A tryptophan on a helix is the most distinctive residue of the site considered here, on a DUF4327 family protein from Cyanobacteriota. A lysine follows it in sequence, and a phenylalanine sits one helical turn away.

The target sequence, possibly a single domain of the protein, was: MNQQVIHPMVKLQRHVRSLVDSKIVKPNDSIWKIAFLYGDEWQFWKKELQEFEFSMQDPISELLAVEAWDEE

The starting binder was an antibody Fv with these heavy and light variable domains: VH: EVKLEESGGGLVQPGGSMKLSCVASGIDFSEAMLSWVRQSPEKGLEWVAEIYTDTPPPATHYAASVKGRFTISRDDSKSSVYLQMNNLRPEDTGIYYCTTYDEDDVPRIYWGQGTSLTVSS VL: DIVLTQSPASLAVSLGQRATISCRASESIYVLDRNFLNWFQQRPGQPPKLLIYAASKLASGVPARFSGSGSGTDFSLNIHPMEEDDTAMYFCQQYLKDPFTFGGGTKLEIK

The two are predicted to dock like this:
Amino acid sequence: MNQQVIHPMVKLQRHVRSLVDSKIVKPNDSIWKIAFLYGDEWQFWKKELQEFEFSMQDPISELLAVEAWDEE
Amino acid sequence: EVKLEESGGGLVQPGGSMKLSCVASGIDFSEAMLSWVRQSPEKGLEWVAEIYTDTPPPATHYAASVKGRFTISRDDSKSSVYLQMNNLRPEDTGIYYCTTYDEDDVPRIYWGQGTSLTVSS
Amino acid sequence: DIVLTQSPASLAVSLGQRATISCRASESIYVLDRNFLNWFQQRPGQPPKLLIYAASKLASGVPARFSGSGSGTDFSLNIHPMEEDDTAMYFCQQYLKDPFTFGGGTKLEIK
Repeated sequence: MNQQVIHPMVKLQRHVRSLVDSKIVKPNDSIWKIAFLYGDEWQFWKKELQEFEFSMQDPISELLAVEAWDEE
Repeated sequence: EVKLEESGGGLVQPGGSMKLSCVASGIDFSEAMLSWVRQSPEKGLEWVAEIYTDTPPPATHYAASVKGRFTISRDDSKSSVYLQMNNLRPEDTGIYYCTTYDEDDVPRIYWGQGTSLTVSS
Repeated sequence: DIVLTQSPASLAVSLGQRATISCRASESIYVLDRNFLNWFQQRPGQPPKLLIYAASKLASGVPARFSGSGSGTDFSLNIHPMEEDDTAMYFCQQYLKDPFTFGGGTKLEIK
């Protein structure tokens, strides 16, 4: 039986892509735009983003451009 | 521990200019996004401007009522955000608040005490 | 711009009773299973303070007698039981679309 393991950051990317497609945020917006839309869920995602050296000032497009989430 | 202190308000005649300042402490200013929100008895609370970084784009956003007249800027070395207001109108009268979000508990919003601006002839 | 209409403009409530404040948005602010509405309290001479975010979630340190409800375009703030310290202005705010906009405010006081 094949089970698909999805990296948690792929789930974040999919949700953020939906926000872009719905025109709630723009690709060149700061990650701050995602942060306050996520509200109380942001603490978890901030920890994950920091692990991959993203900062709050980085554009959303850089988050969406990641094709593979490799742990080092 | 987060503290926002506004200054620079006062009385000014229509058509005049004024610059507001806000000094922040207790936050990582390099990561911060900051906003100006104003309040008047007639219009209540109005978002005025926001800045995410001091280098473009798009770093800044403005309410339509102030676009072209107001400029938000920041100086990270001084942990400060500014609002340069030109061609002031009586409807710009109000209390101007500096605000920022807590990057670790994002629903939490910090407000300064506000600085009063009166535009009257 | 998304217009928020609050009602009533002024409300007087007896100690221990329920206060209800309404906020109506000119277009839906419900997206991806979330309502993008804040409620703020502003006591005299103080800056606004966040009470409720995401329409119904209680902000840290806010007493449980405050609650928010509604979805889409129609929202309510409830205070029960009413206490003397609740005399303040109350504002709703949408944070879905720029520019973020506020309701006109409701003055709440003890009857």

All structures and changes in binding came from computation, not experiment. Numbering runs sequentially along each chain rather than by an antibody convention, and binder residues are labelled heavy or light. Each variant was made from and compared with the current lead, initially the starting design.

The first variant was heavy p.Thr53Gly + light p.Leu96Phe. Heavy Thr53, in CDR-H2, grazed target Gln57, while light Leu96, in CDR-L3, rested against target Ile24. The pair was expected to hurt binding and was set aside. The variant could not be placed on the target with confidence, leaving its contacts unknown. Glycine may have loosened its loop, or phenylalanine may have been too bulky, but their effects could not be separated.

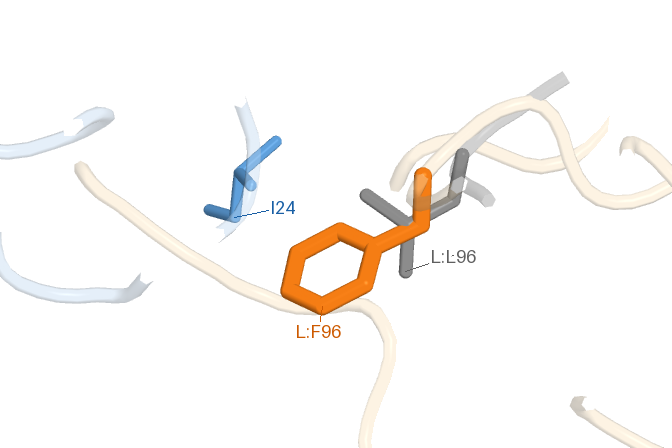
Light p.Leu96Phe beside target Ile24, with the old side chain gray, the new one orange and target residues blue, as in the other close-ups. Here and below, any dashes link polar atoms that lie close in one sampled model; the description keeps to bonds found in a majority of the models.

Next came light p.Arg34Glu + light p.Phe100Ile. Light Arg34, in CDR-L1, hydrogen-bonded to the backbone of target Tyr38 and formed a salt bridge with target Glu41. Light Phe100, in CDR-L3, lay against target Phe36. By the model, this variant was far less likely to bind, and no reliable complex emerged. Placing a carboxylate near target Asp40 and Glu41 plausibly turned attraction into repulsion, although losing the aromatic ring could also have contributed.

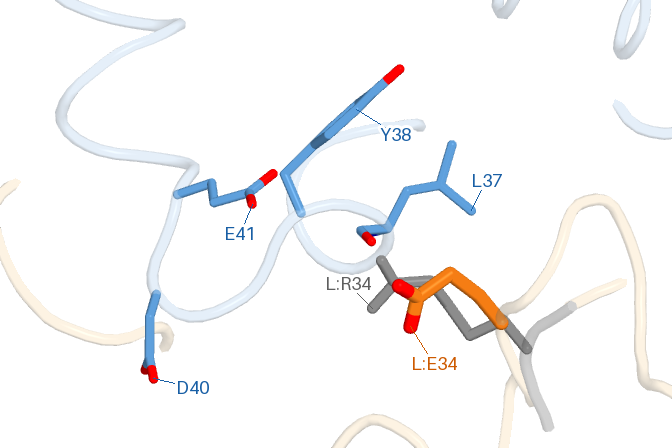
Light p.Arg34Glu with target Leu37, Tyr38, Asp40 and Glu41.

Light p.Phe100Trp, on its own, enlarged the ring that met target Phe36. The modelled interaction was essentially unchanged, and the mutation was not adopted. Tryptophan kept the same contact, and light Leu32 gained one with target His15. The position apparently had room for a larger aromatic group, with no clear benefit in this background.

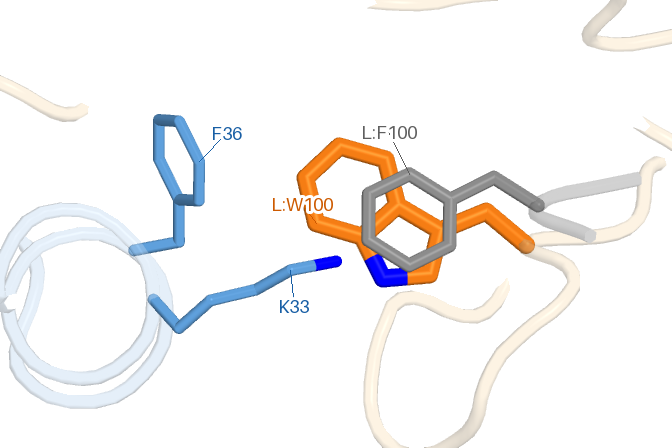
Light p.Phe100Trp with target Lys33 and Phe36.

In CDR-H3, heavy p.Asp104Ser replaced an aspartate that paired with target Lys46 and made a backbone hydrogen bond to target Gln43. The modelled interaction got weaker. The structure was too uncertain to show new contacts, but serine carries no charge, so loss of the salt bridge was a reasonable explanation.

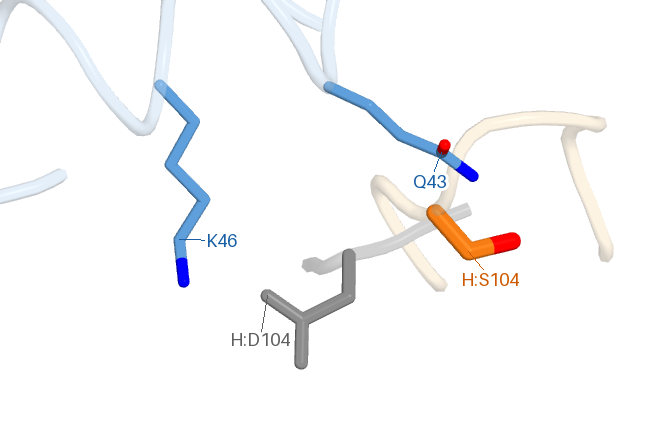
Heavy p.Asp104Ser, laid onto the pose of the earlier design, with target Gln43 and Lys46.

Light p.Tyr95Ser altered a CDR-L3 tyrosine that pressed against target Phe36. This mutation was expected to hurt greatly, and the model found no dependable binding arrangement. Target Phe36 had been surrounded by light Tyr95, light Phe100, heavy Tyr101 and heavy Val106. Shrinking tyrosine to serine probably removed a wall of that hydrophobic pocket.

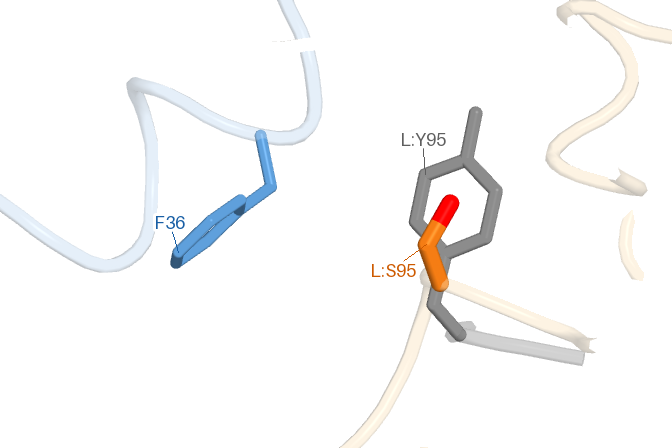
Light p.Tyr95Ser with target Phe36.

Heavy p.Tyr52Asn + heavy p.Thr53Asp changed adjacent residues of CDR-H2. The tyrosine covered target Ser30 and Trp32 and made a backbone hydrogen bond to target Gln57, which the threonine only brushed. The variant was less likely to bind, by the model, and its position on the target was unresolved. Asparagine could hardly supply the broad surface of a ring, though the added negative charge may have shared the blame.

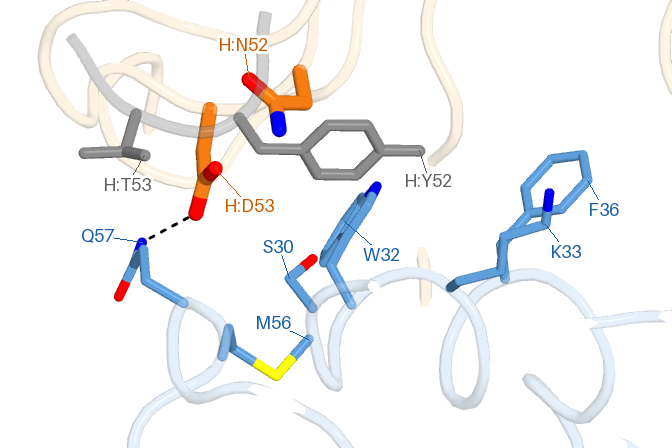
Heavy p.Tyr52Asn + heavy p.Thr53Asp with target Ser30, Trp32, Lys33, Phe36, Met56 and Gln57.

Light p.Phe36Gln exchanged a CDR-L1 ring, which leaned on target Leu37, for an amide. The modelled interaction became far stronger, and this variant became the current lead. Glutamine still touched target Leu37 and now also hydrogen-bonded to its backbone. Nearby, light Leu32 left target Leu19 for target Leu37 and Tyr38, and light Lys97 reached target Ile24. The likely advantage was that glutamine satisfied a backbone polar group, as phenylalanine could not, while preserving the packing. Even a hydrophobic target residue can offer a polar partner through its main chain.

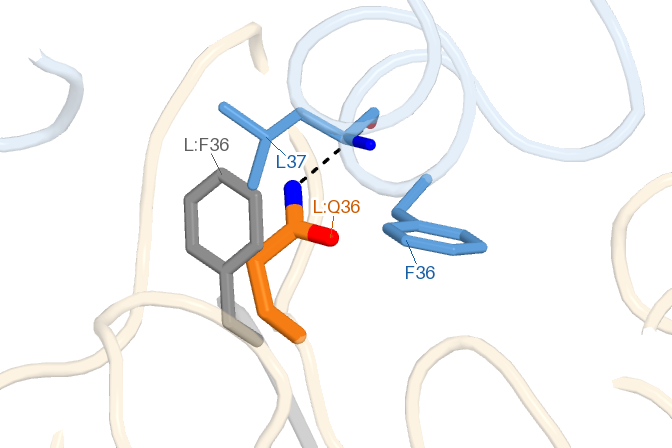
Light p.Phe36Gln with target Phe36 and Leu37.

With light Gln36 carried forward, heavy p.Glu31Ser was tried in CDR-H1. The glutamate made a backbone hydrogen bond to target Trp32 and also bonded to the main chain of target Met56. Binding was predicted to stay about the same, so the current lead stood. Serine lost the bond to target Met56 but made backbone hydrogen bonds to target Trp32 and Gln57, suggesting that this position worked largely through its main chain.

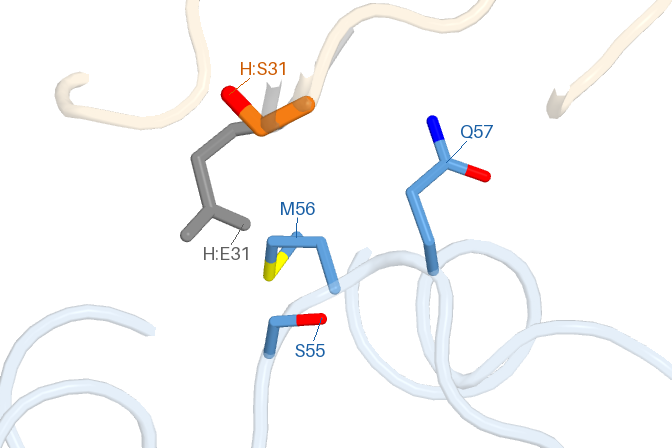
Heavy p.Glu31Ser with target Ser55, Met56 and Gln57.

Heavy p.Thr53Val + heavy p.Glu103Gln followed. In the current lead, heavy Thr53 touched target Gln57 and made a backbone hydrogen bond to it, while heavy Glu103, in CDR-H3, lay along target Trp32 and Lys46. The model judged the variant much less likely to bind. Valine kept the packing without the hydrogen bond, and glutamine stayed on target Trp32 while making a backbone hydrogen bond to target Lys46. Elsewhere, heavy Ala32 lost its bond to target Gln57, heavy Val106 left target Ala35, and light Lys97 left target Ile24. Mutations that nearly conserved shape thus seemed to disturb several loops, though neither could be held responsible alone.

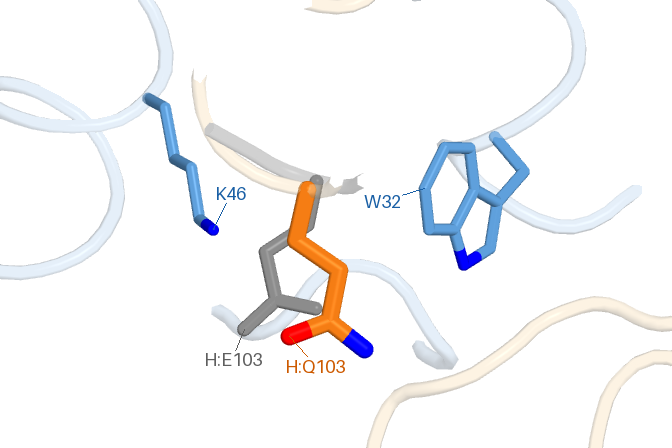
Heavy p.Glu103Gln with target Trp32 and Lys46.

Heavy p.Glu50Arg reversed the charge of the CDR-H2 residue that formed a salt bridge with target Lys33. A much weaker modelled interaction resulted. Arginine found no lasting partner on the target, and light Val31 and Lys97 both lost touch with target Ile24. A long cation facing a lysine probably cost the ion pair and added repulsion or crowding.

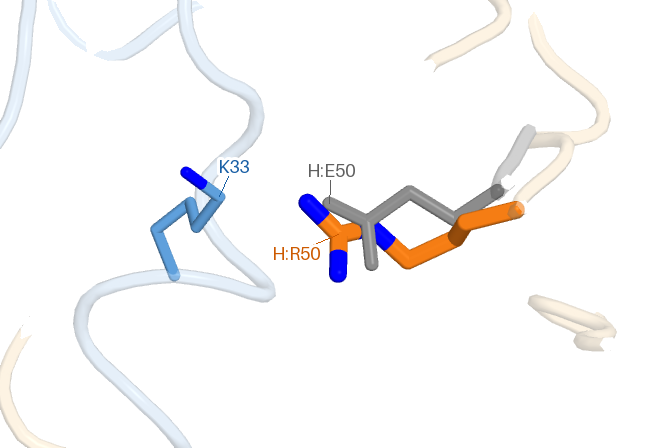
Heavy p.Glu50Arg with target Lys33.

Heavy p.Met33Trp replaced a CDR-H1 methionine that nestled against target Trp32 and Phe36. It was expected to hurt. The new tryptophan contacted target Trp32 and Lys33 but not Phe36. Heavy Glu103 gained a contact with target Met56, while heavy Pro107 came away from target Gly39 and Asp40. Flexible methionine presumably fitted beside the target's rings better than a rigid indole, which may have displaced CDR-H3.

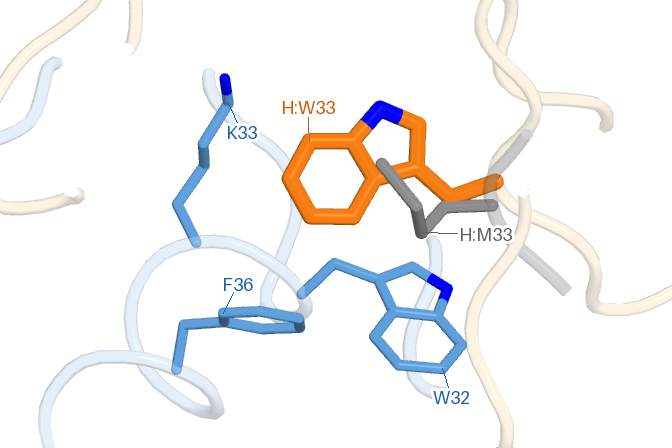
Heavy p.Met33Trp with target Trp32, Lys33 and Phe36.

Heavy p.Asp102Arg concerned a CDR-H3 residue with only a glancing contact to target Trp32. Binding became far less likely, by the model. Arginine made no persistent target contact, heavy Ala32 lost its bond to target Gln57, and heavy Val106 parted from target Ala35. Light Asp98 also moved away from the like charge of target Asp29, evidently without compensating. Direct contacts at the mutated position did not explain the result; the aspartate may have supported the shape of its loop.

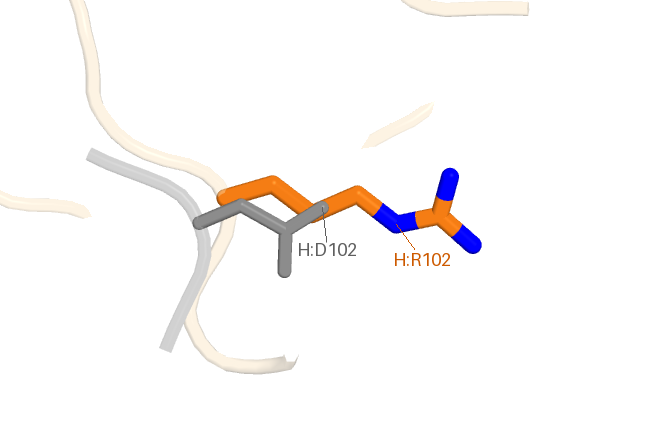
Heavy p.Asp102Arg, with no target residue near enough to be drawn.

Heavy p.Glu31Gln + light p.Lys57Arg involved both chains. Heavy Glu31 was hydrogen-bonded to target Trp32 and Met56, and light Lys57, in CDR-L2, paired with target Asp40. Together the mutations were expected neither to help nor to hurt, and they were not kept. Glutamine made backbone hydrogen bonds to target Trp32 and Gln57, as serine had, and arginine preserved the salt bridge. Each replacement appeared to retain the chemistry that mattered.

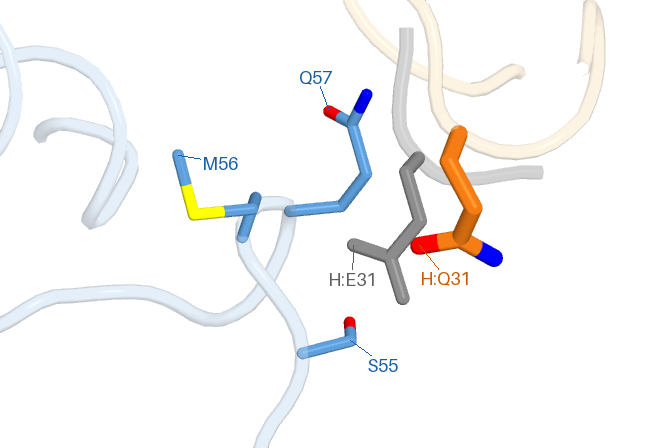
Heavy p.Glu31Gln with target Ser55, Met56 and Gln57.

Light p.Lys97Arg + light p.Phe100Trp lay within CDR-L3, where the lysine touched target Ile24 and the phenylalanine touched target Phe36. The modelled interaction got stronger, and both mutations joined light Gln36 in the current lead. Arginine hydrogen-bonded to the backbone of target Lys23, and tryptophan remained against target Phe36. Heavy Phe29 gained a backbone hydrogen bond to target Gln57 as heavy Thr53 lost its own, heavy Glu31 reached target Ser55, and light Val31 left target Ile24. Since tryptophan alone had made little difference, the arginine's bond was a plausible contributor. However, the background had changed and arginine was never tested alone, so the gain belonged to the pair.

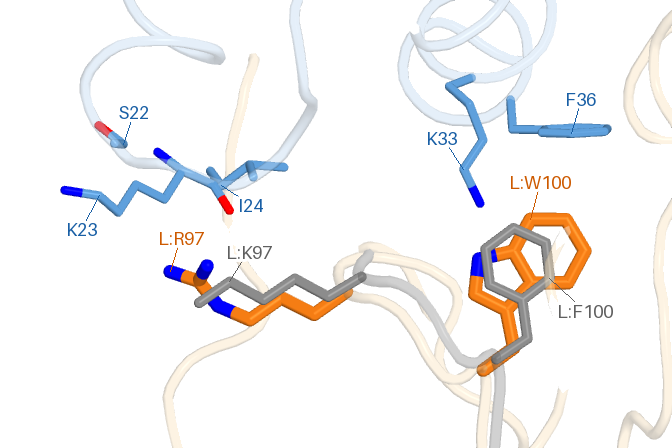
Light p.Lys97Arg + light p.Phe100Trp with target Ser22, Lys23, Ile24, Lys33 and Phe36.

Heavy p.Tyr52Ala put a methyl group in place of a side chain that now spanned target Ser30, Trp32 and Lys33 and hydrogen-bonded to that lysine. The variant was less likely to bind, by the model. Alanine made only a backbone hydrogen bond to target Gln57. Heavy Glu31 and Thr53 also gained such bonds, but heavy Phe29 lost its own, and heavy Glu31 no longer packed against target Ser55 and Met56. The rearranged main-chain bonds apparently could not replace the ring and its hydroxyl.

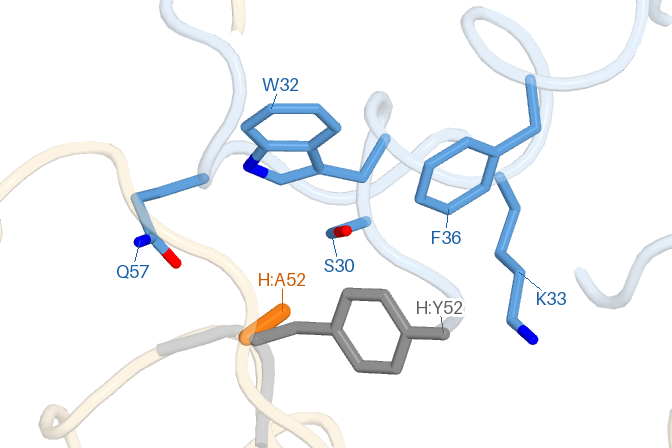
Heavy p.Tyr52Ala with target Ser30, Trp32, Lys33, Phe36 and Gln57.

In heavy p.Glu103Pro + light p.Leu96Ala, the original glutamate lay against target Trp32 and Lys46, and the leucine against target Ile24. The modelled interaction held roughly steady, and the current lead was retained. Proline touched target Trp32 and made a backbone hydrogen bond to target Lys46, whereas alanine scarcely reached target Ile24 and Leu37. Light Val31 settled against those same hydrophobic residues, and heavy Glu31 traded its contacts with target Ser55 and Met56 for a salt bridge to target Lys46. Neighbours may therefore have made up for the smaller side chains.

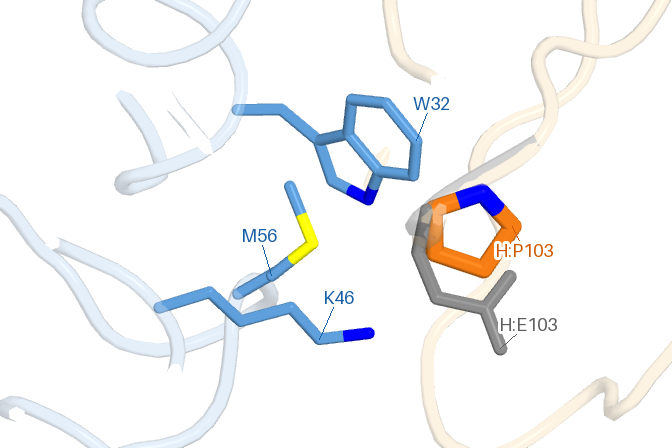
Heavy p.Glu103Pro with target Trp32, Lys46 and Met56.

Heavy p.Tyr52Ser placed a short hydroxyl side chain where tyrosine met target Ser30, Trp32 and Lys33. It was expected to hurt severely. Like alanine, serine made only a backbone hydrogen bond to target Gln57. Heavy Thr53 again bonded to that residue in place of heavy Phe29, and heavy Glu31 lost its packing against target Ser55 and Met56. A hydroxyl seemed of little use without the ring's reach and surface, although the contacts did not clearly explain why serine fared worse than alanine.

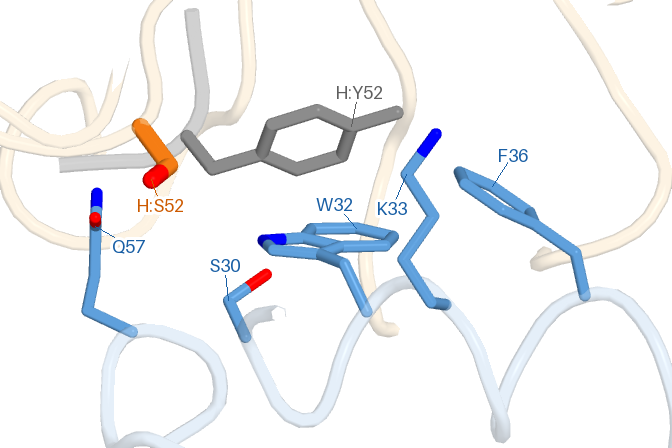
Heavy p.Tyr52Ser with target Ser30, Trp32, Lys33, Phe36 and Gln57.

The best design overall carried light p.Phe36Gln + light p.Lys97Arg + light p.Phe100Trp, with the heavy chain unchanged. By the model, it was far more likely to bind than the starting design, and its interface was predicted with confidence.

Its sequence was: VH: EVKLEESGGGLVQPGGSMKLSCVASGIDFSEAMLSWVRQSPEKGLEWVAEIYTDTPPPATHYAASVKGRFTISRDDSKSSVYLQMNNLRPEDTGIYYCTTYDEDDVPRIYWGQGTSLTVSS VL: DIVLTQSPASLAVSLGQRATISCRASESIYVLDRNQLNWFQQRPGQPPKLLIYAASKLASGVPARFSGSGSGTDFSLNIHPMEEDDTAMYFCQQYLRDPWTFGGGTKLEIK

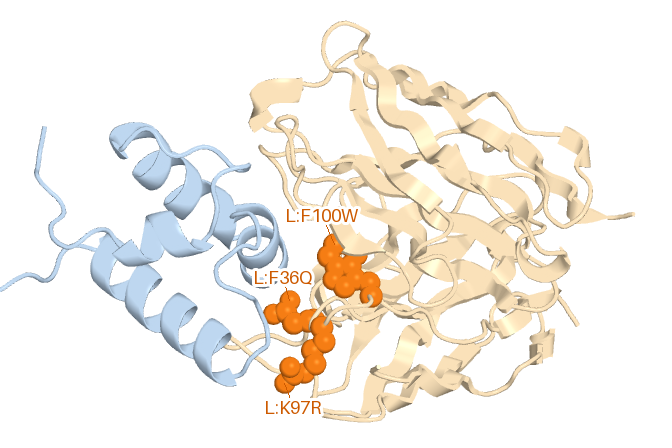
The whole final complex, with the target pale blue, the binder pale orange and the side chains that differ from the start as orange spheres.

For this target, the predictions favored a close-fitting hydrophobic enclosure around target Trp32 and Phe36. It was built from heavy Tyr52, flexible heavy Met33, light Tyr95 and an aromatic residue at light position 100, together with heavy Tyr101 and Val106, which were never varied. Around it they favored complementary charges: acids at heavy positions 50 and 104 for target Lys33 and Lys46, and bases at light positions 34 and 57 for the acidic patch at target Asp40 and Glu41. The predicted gains came with polar side chains that reached the target's backbone, most clearly light Gln36 at target Leu37 and, in combination with light Trp100, light Arg97 at target Lys23.

Heavy position 31 tolerated other polar residues, and heavy Pro103 with light Ala96 was tolerated as a pair. The predictions argued against small residues in place of heavy Tyr52 or light Tyr95, a bulky ring at heavy position 33, removal or reversal of the paired charges, and arginine in place of heavy Asp102, even though that aspartate hardly met the target.